# Side-chain swaps in a nanobody directed at THEM4

The target is the acyl-coenzyme A thioesterase THEM4 from Bacillota.

Target sequence: MEYRITKVQNSAADCFVCGVENESGLKARFYELEDGSLGALVTFQPIHQSYPGRVHGGAITALLDEAIGRAVQIPEPDSWGVTGDLEIKFKQPVPYGVPLRLHCRLIQNKRLLFSGEGRLYLPDGTLAAVATARYRKLALSQIAEFSPDGRDWSPHPREDDPETLDLPPWA

Starting nanobody, numbered sequentially: QLQLVESGGGLVQAGGSMRLSCAASGFNEDMLMGWHRQAPGKQRELVAKIYRDSTDYDDSVKGRFTISRDNTKNTVYLQMNSLKVEDTAVYYCAAIEYSESGRTAYWGQGTQVTVSS

The predicted pose of the binder on its target:
């Protein structure tokens, strides 16, 4: 299905998952979708391998942890998720060097807590990994006060940011 | 099924103000309400959204537009000030309900806003 992108979410400088300046990081990009779900694009690199040809399960876990947590920002732009629990199921080997797609949604959204689900897809749309996670909420504005510059949290828009994402329907 | 009906659109001079209303058949606290717009020949874009006490705006309208809601009237408003010709579009009200069984998006039929120079 084609999902219309409504917003490019902010990226940090040095975060392992989204950091635009982290040479060891995943450099995932996160997009809010018109239906209230979250989409993401990631291309893992050889430095993220477990062994030749396969991305490390820990890198996949880090990606899904951040992505599910970011879904709360769609209704609540000032909310940040601190991970409480995470469960991941690895379904297929994940290659590096090719663009992959991620789809996340909130399941429950309470005043102090939220939960969600994330799905990582292979290029052909096959489900490679699925995670569920629960988070405690913090106000993002409270965290931003401790950043040295307070300016490394921005969209970093790119010419190649898509207008839509093609994702398997959430069935 | 939730029904959304927009009203308040029309013709307005640049620099003017207009308020759009979106009457809903019912609200609950888990609904993300929003205003989107589609100008001729352009993709539909999010203008503003509100969830409980949280609001967010597209950069092109910050400081000029205000989204609000009245839960006793099941109505969401978009107050548009300092209107520009580029604000000309069909404005749609949207509601997104989060649930464990999935996500349901509801759309109004839209109301035309035309800003003349």
């Amino acid at each position: 299905m084609e999902y219309r992108i409504t917003k490019v979410q902010n990226s940090a400088a040095d975060c392992f998952v989204c950091g635009v300046e982290n040479e060891s990081g995943l450099k995932a990009r996160f997009y809010e979708l018109e239906d209230g779900s979250l989409g993401a694009l990631v291309t893992f690199q050889p430095i993220h391998q477990s062994y030749p040809g396969r991305v490390h399960g820990g890198a996949i876990t880090a990606l899904l942890d951040e992505a599910i947590g970011r879904a709360v920002q769609i209704p609540e732009p000032d909310s940040w998720g601190v991970t409480g629990d995470l469960e991941i199921k690895f379904k297929q080997p994940v290659p590096y060097g090719v663009p992959l797609r991620l789809h996340c949604r909130l399941i429950q959204n309470k005043r102090l807590l939220f939960s969600g689900e994330g799905r990582l897809y292979l290029p052909d749309g096959t489900l490679a990994a699925v995670a569920t996670a629960r988070y405690r909420k913090l106000a993002l504005s409270q965290i931003a006060e401790f950043s040295p510059d307070g300016r490394d949290w921005s969209p970093h828009p790119r010419e190649d940011d898509p207008e839509t994402l093609d994702l398997p329907p959430w069935a | 099924q939730l029904q959304l009906v927009e009203s308040g659109g029309g013709l307005v001079q640049a620099g003017g103000s207009m308020r759009l209303s979106c009457a809903a058949s019912g609200f609950n606290e888990d609904m993300l309400m929003g205003w989107h717009r589609q100008a001729p020949g352009k993709q539909r874009e999010l203008v503003a959204k509100i969830y409980r006490d949280s609001t967010d705006y597209d950069d092109s309208v910050k400081g000029r537009f205000t989204i609000s809601r009245d839960n006793t009237k099941n109505t969401v408003y978009l107050q548009m000030n300092s209107l520009k010709v580029e604000d000309t579009a069909v404005y749609y009200c949207a509601a997104i309900e989060y649930s464990e069984s999935g996500r349901t998006a509801y759309w109004g039929q839209g109301t035309q806003v035309t800003v003349s120079s």

All structures and binding outcomes here are computed predictions, not measurements.

## A105L

Predicted affinity rises when A105, in the nanobody's CDR3, becomes leucine. The alanine makes no lasting contact with the target, whereas the longer leucine reaches D35 in a target loop. Binder I96 loses its contact with target G36, but the added packing appears to outweigh this. The variant becomes the parent sequence, on which further swaps are made.

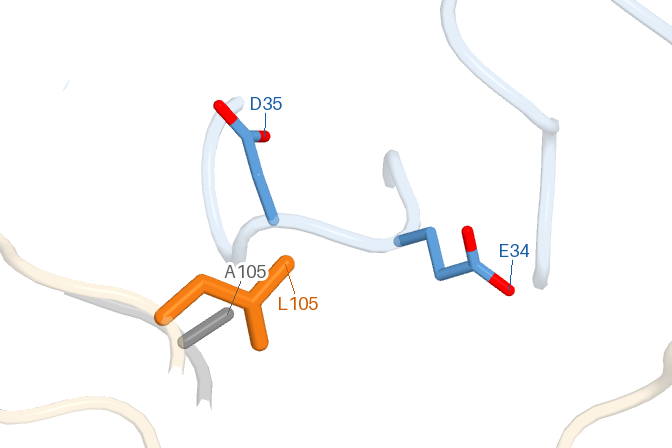
A105L beside target E34 and D35, with the old side chain in gray, the new one in orange and target residues in blue. Throughout, dashed lines are the polar contacts of just the one model drawn; the text follows the consensus of the predictions, so the two can differ.

## D56R

The CDR2 swap D56R is predicted to be strongly deleterious. In the parent, binder D56 forms a salt bridge with target K7 and rests against target P77. With arginine, the nanobody cannot be placed reliably on the target. A likely cause is that a bulky positive group now faces the lysine, turning attraction into repulsion. D56 is retained.

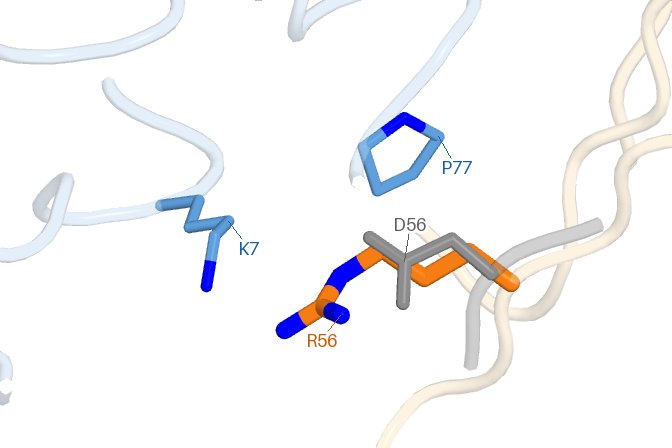
D56R with target K7 and P77.

## Y98S

Replacing Y98 in CDR3 with serine is predicted to be neutral. The tyrosine hydrogen-bonds to the backbone of target G36 and lies against target L106, while serine keeps no steady contact. The hydrogen bond from binder E100 to target Q108 also disappears, as does the salt bridge from binder R103 to target D35. Binder R103 no longer sits near the like charge of target R105, however, and that relief may offset some of the losses. The parent sequence is unchanged.

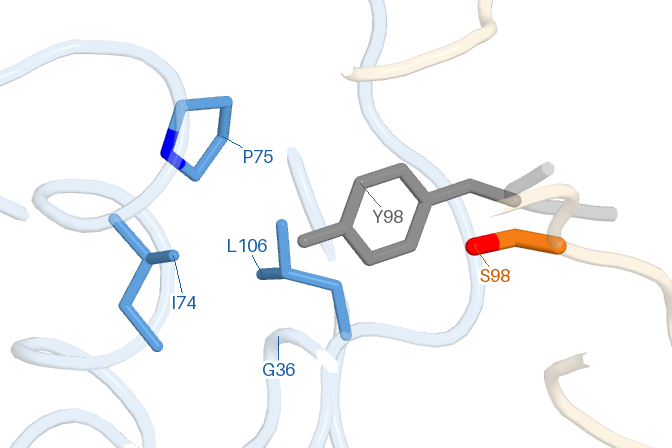
Y98S among target G36, I74, P75 and L106.

## Y98P

Proline at the same position, Y98P, leaves predicted affinity about where it was. It gives up the tyrosine's contacts with target G36 and L106. Binder E100 also loses its hydrogen bond to target Q108, and target D35 loses its salt bridge with binder R103 and its packing with binder L105. The contacts do not explain why this costs so little. The swap is not carried forward.

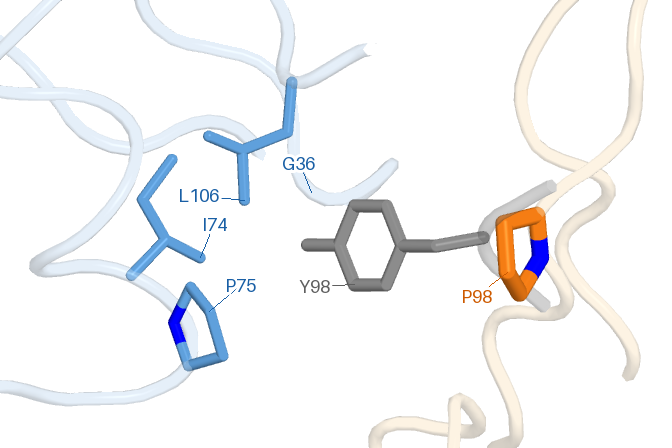
Y98P with target G36, I74, P75 and L106.

## K49V, I96R and E100T

The variant combining K49V, I96R and E100T is a far poorer predicted binder, and its model yields no dependable binding arrangement. In the parent, K49 of CDR2 forms a salt bridge with target E32 and a hydrogen bond to the backbone of target I74. In CDR3, I96 leans on target D35 and E100 hydrogen-bonds to target Q108.

Valine cannot reproduce the lysine's polar interactions, arginine may be too large for the space beside the target loop, and threonine has less reach than glutamate. Any of these could contribute, and all are discarded.

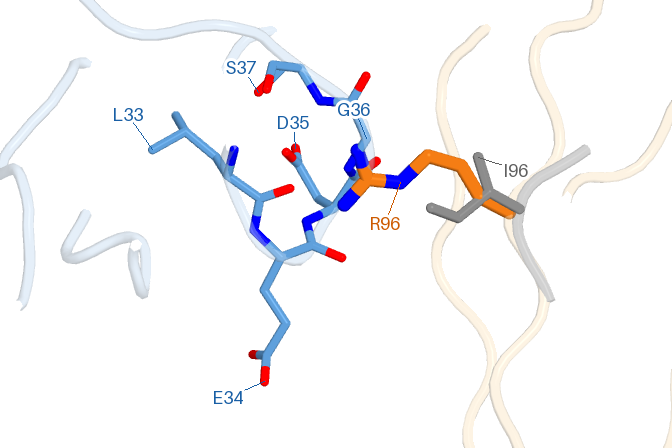
I96R near target E34, D35 and G36, with the variant laid onto the parent's pose.

## S54M, Y98F and R103A

Predicted affinity falls sharply when S54M, Y98F and R103A are made together. The methionine settles against target E76, which serine only grazed. Phenylalanine keeps the contact with target L106 but lacks the hydroxyl needed to bond to the G36 backbone. Alanine gives up the arginine's salt bridge and backbone hydrogen bond with target D35, along with its packing against target S37 and R105. The whole nanobody also shifts, and the loss cannot be assigned to any one swap. The parent sequence stands.

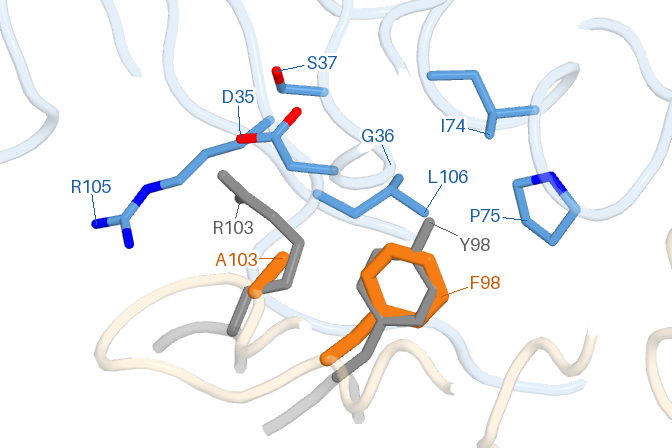
R103A and Y98F with target residues including D35, G36, S37, R105 and L106.

## D56E

Lengthening the acid at binder position 56 with D56E is expected to hurt. Glutamate preserves the salt bridge to target K7 and packs against both K7 and P77, but its extra methylene brings the negative charge near target E32. Binder R103 also stops packing against target R105. The result suggests that this site is sensitive to length as well as charge, and aspartate stays.

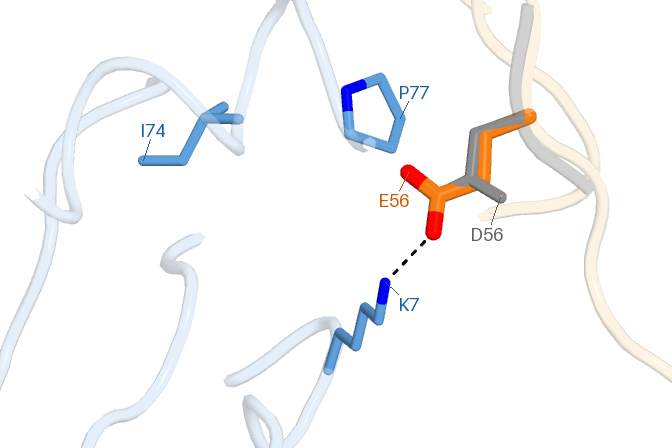
D56E beside target K7, I74 and P77.

## R52N, S54V and R103T

With R52N, S54V and R103T, the nanobody is predicted to bind more tightly. Binder R52 had skimmed target N109, K110 and R111, and asparagine makes no persistent contact. Valine, like serine before it, only brushes the target's P75–P77 loop. Threonine at 103 surrenders the salt bridge to target D35, keeping faint contact with it and with target R105. Meanwhile binder I96 regains target G36, and binder E100 comes to rest on target I107.

Both departing arginines lay near positive target residues, so reduced repulsion is a plausible explanation, although no swap is tested alone. All three enter the parent sequence.

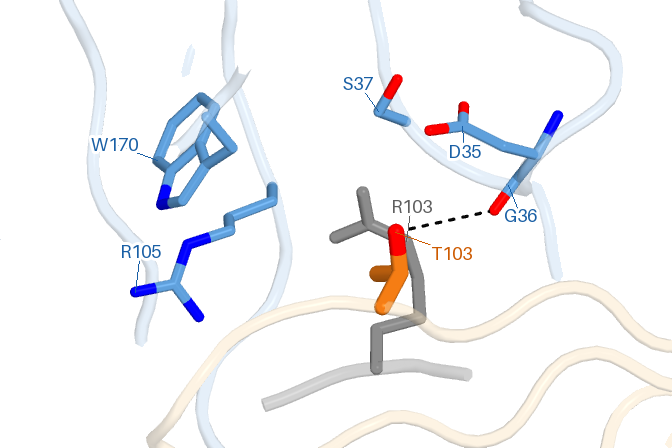
R103T with target D35, G36, S37, R105 and W170.

## S99T

S99T in CDR3 makes no appreciable difference to predicted affinity. Serine and threonine form the same backbone hydrogen bond with target R105, and a main-chain interaction would be expected to depend little on an added methyl group. The parent keeps serine.

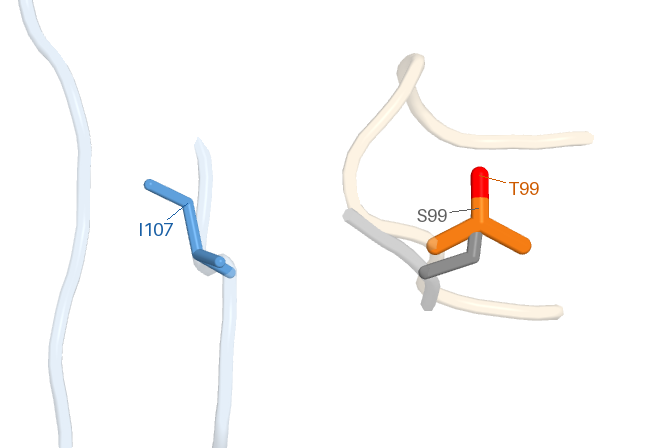
S99T next to target I107.

## T103P

The swap T103P is predicted to be beneficial. Where threonine made only glancing contact with target D35 and R105, proline fits against target G36 and R105. Binder S101 also gains a backbone hydrogen bond to target R105. Proline offers a compact, uncharged surface and restricts the main chain, which may hold CDR3 in a shape suited to this patch. This variant becomes the parent sequence.

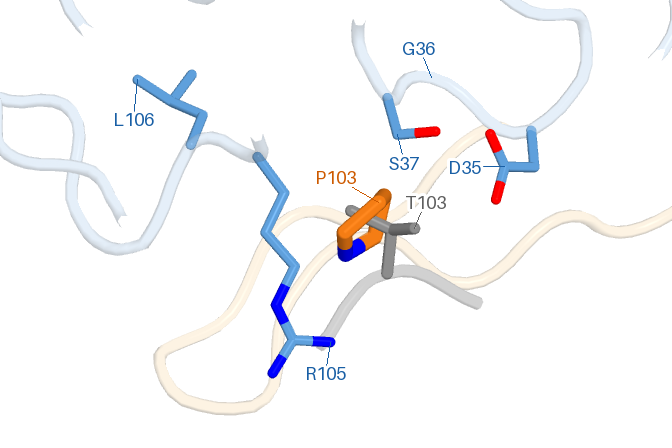
T103P among target D35, G36, S37, R105 and L106.

## E100D

Shortening binder E100 to aspartate is predicted to be neutral. In this parent the glutamate only grazes target I107 and Q108, and aspartate keeps a similarly light touch on I107. With the side chain so loosely engaged, there is probably little to lose. The swap is not adopted.

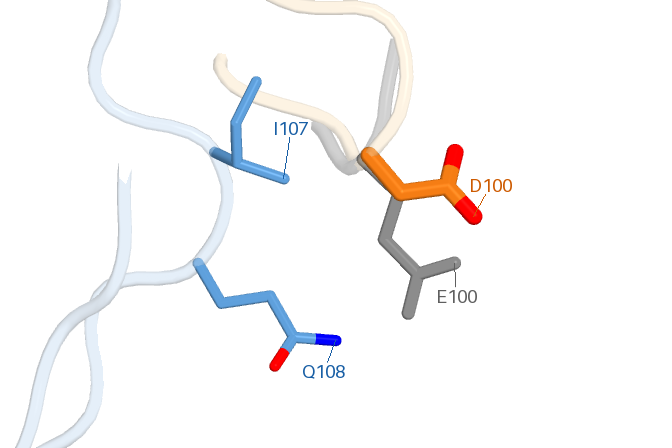
E100D near target I107 and Q108.

## Y98G

The Y98G variant is predicted to bind far more weakly. The parent's tyrosine now lies against both P75 and L106 of the target while hydrogen-bonding to the G36 backbone, and glycine does none of this. Binder L32 loses target I74, binder P103 loses target G36, and the backbone hydrogen bond to target R105 passes from binder S101 to S99. New contacts between binder Q43 and target E163 do not make up the difference.

Serine and proline were tolerated here in an earlier parent. The remodeled CDR3 may depend more on the tyrosine, or glycine may make the loop too flexible. Y98 is kept.

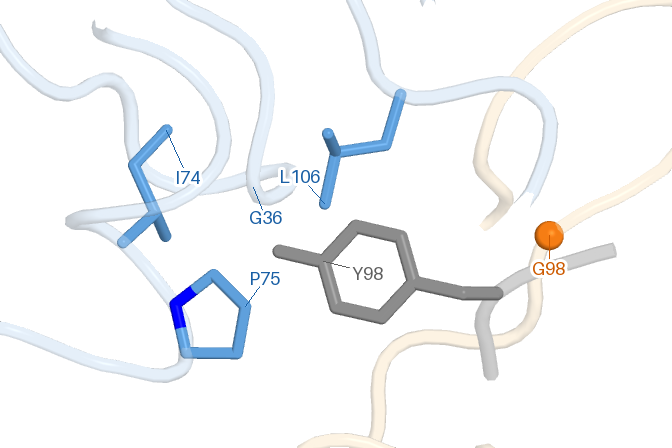
Y98G with target G36, I74, P75 and L106.

## I96L

Exchanging binder I96 for its isomer leucine causes a large fall in predicted affinity. Either side chain sits against target D35 and G36, but with leucine, binder Y98 loses its hydrogen bond to the G36 backbone. Isoleucine branches closer to the main chain, and that shape may help position the nearby tyrosine. A conservative swap can thus keep its own partners while disturbing a neighbor's. Isoleucine remains in the parent.

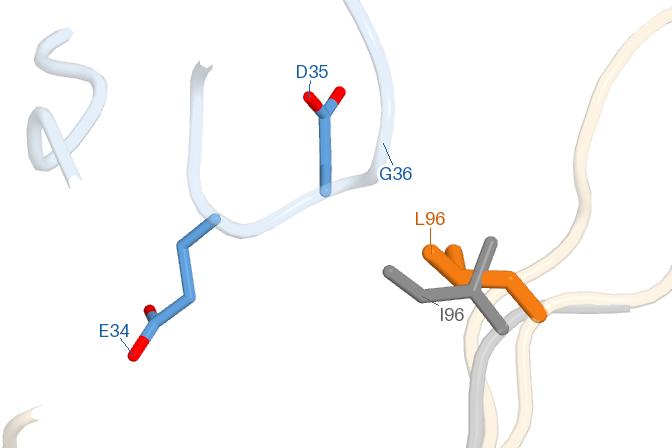
I96L beside target E34, D35 and G36.

## L32V, Y98T and G102W

Together, L32V, Y98T and G102W are expected to hurt badly, and the modeled complex is too uncertain to show new contacts. In the parent, L32 of CDR1 covers target I74 and P75, binder Y98 engages target G36, P75 and L106, and binder G102 lightly meets the target strand from R105 to I107. The smaller valine and threonine could leave gaps, while tryptophan could crowd the strand. These effects cannot be separated, and none of the swaps is kept.

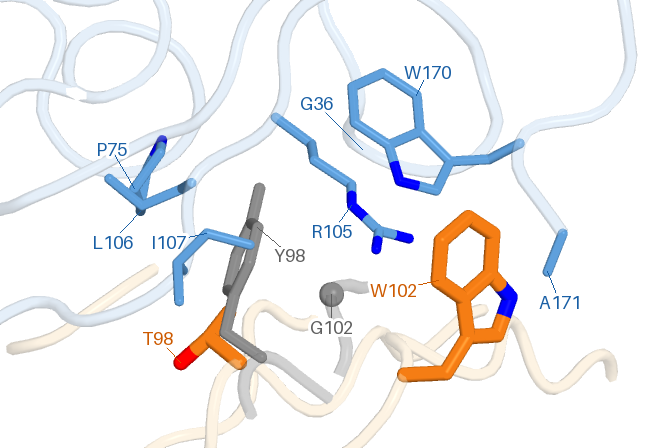
G102W and Y98T near target G36, P75, R105, L106 and I107, with the variant laid onto the parent's pose.

## Y98I

Y98I gives a poorer predicted binder. Isoleucine maintains contact with target L106 but loses the packing against target P75 and the hydrogen bond to target G36. The penalty is smaller than that of glycine in the same parent, which suggests that a nonpolar side chain does part of the tyrosine's work. The parent retains tyrosine.

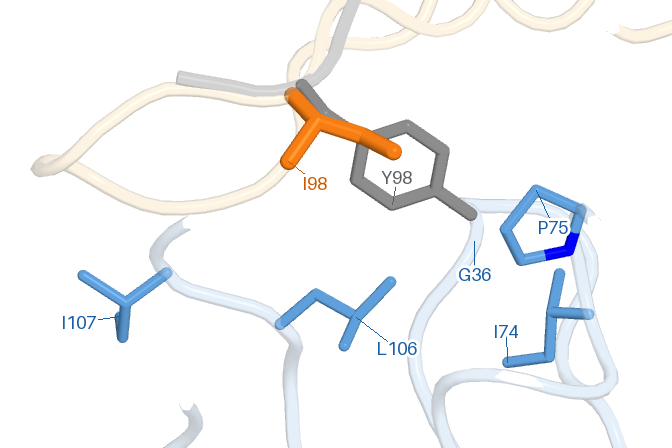
Y98I among target G36, I74, P75, L106 and I107.

## T104S

Predicted affinity is essentially unchanged by T104S in CDR3. Neither side chain has a stable contact with the target, so the missing methyl group presumably goes unnoticed at the interface. The parent sequence stays as it is.

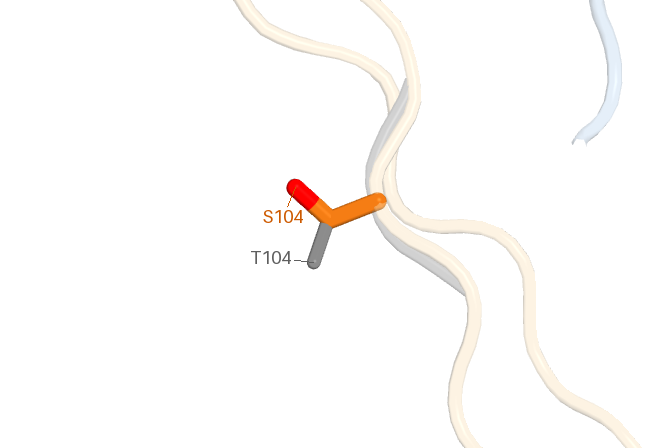
T104S, with no target residue close enough to be drawn.

## D56E in the P103 parent

Made in the parent that now carries P103, D56E is predicted to be strongly deleterious. The salt bridge to target K7 survives, but the packing against target P77 is lost. The earlier D56E variant kept P77 and approached target E32, so neither detail explains both results. The likely common cause is that glutamate is too long to pair with K7 while fitting its surroundings. Aspartate is again retained.

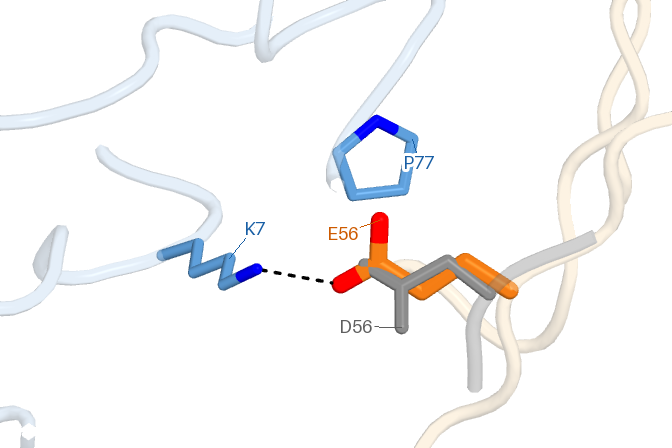
D56E with target K7 and P77.

## L32I

The CDR1 swap L32I is predicted to be neutral. Isoleucine covers target I74 and P75 as leucine does, and the changes around it appear to cancel. Binder H36 gains contact with target E34, binder Y98 trades packing against target P75 for G36, and binder P103 loses G36. The backbone hydrogen bond to target R105 moves from binder S101 to S99. Leucine is kept.

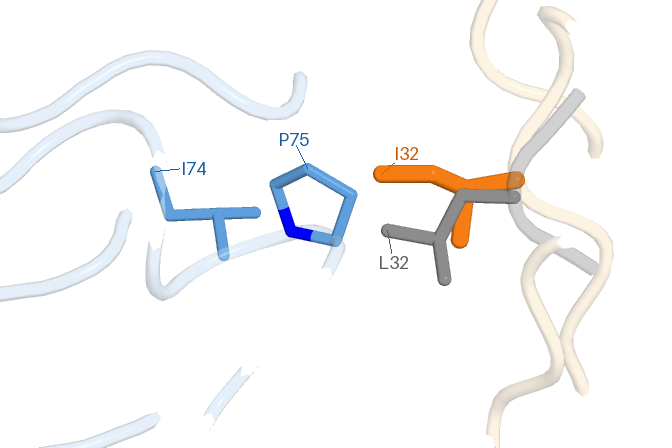
L32I beside target I74 and P75.

## R52N, S54V, R103P and A105L combined

The best design overall is the parent sequence established by T103P. It differs from the start by R52N, S54V, R103P and A105L, is predicted to bind far more tightly, and has a confidently modeled interface.

Final sequence: QLQLVESGGGLVQAGGSMRLSCAASGFNEDMLMGWHRQAPGKQRELVAKIYNDVTDYDDSVKGRFTISRDNTKNTVYLQMNSLKVEDTAVYYCAAIEYSESGPTLYWGQGTQVTVSS

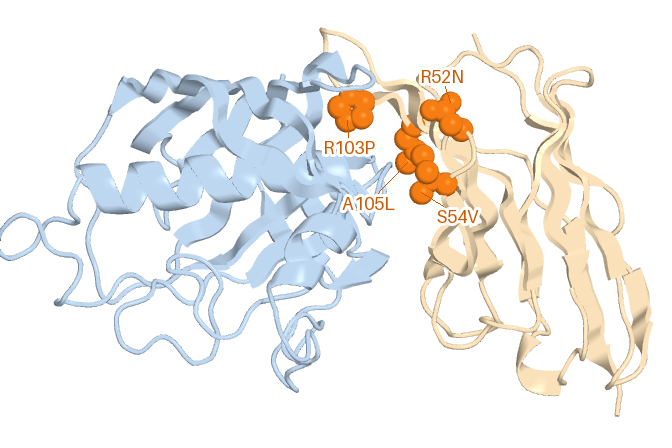
The whole final complex, with the target in pale blue, the binder in pale orange and side chains that differ from the start as orange spheres.

## What the predictions favor against THEM4

In CDR2, the predictions favor complementary charges of suitable length. Binder position 56 calls for aspartate opposite target K7, since both glutamate and arginine lower predicted affinity. Binder K49 pairs with target E32 and bonds to the I74 backbone, while binder Y51 lies over target P75 and E76 and hydrogen-bonds to N109. The framework extends the interface, with binder Q43 meeting target R4, binder L46 meeting target T6, and binder R44 and W107 meeting target E34. Apart from D56, these roles rest on modeled contacts and are not tested by single swaps.

In CDR3, the predictions favor uncharged side chains shaped to the target's E34–G36 segment: isoleucine at 96, proline at 103 and leucine at 105. In that setting, tyrosine is preferred at binder position 98, where it packs against target P75 and L106 and bonds to the G36 backbone. In CDR1, either leucine or isoleucine at 32 serves to cover target I74 and P75. Conservative swaps at binder positions 99, 100 and 104 are tolerated but bring no predicted gain.

The changes to avoid are lengthening or reversing the charge of binder D56, moving the branch of I96, and removing the Y98 ring from the final CDR3. More tentatively, the predictions favor keeping binder arginines away from target R105, K110 and R111, even at the cost of a salt bridge.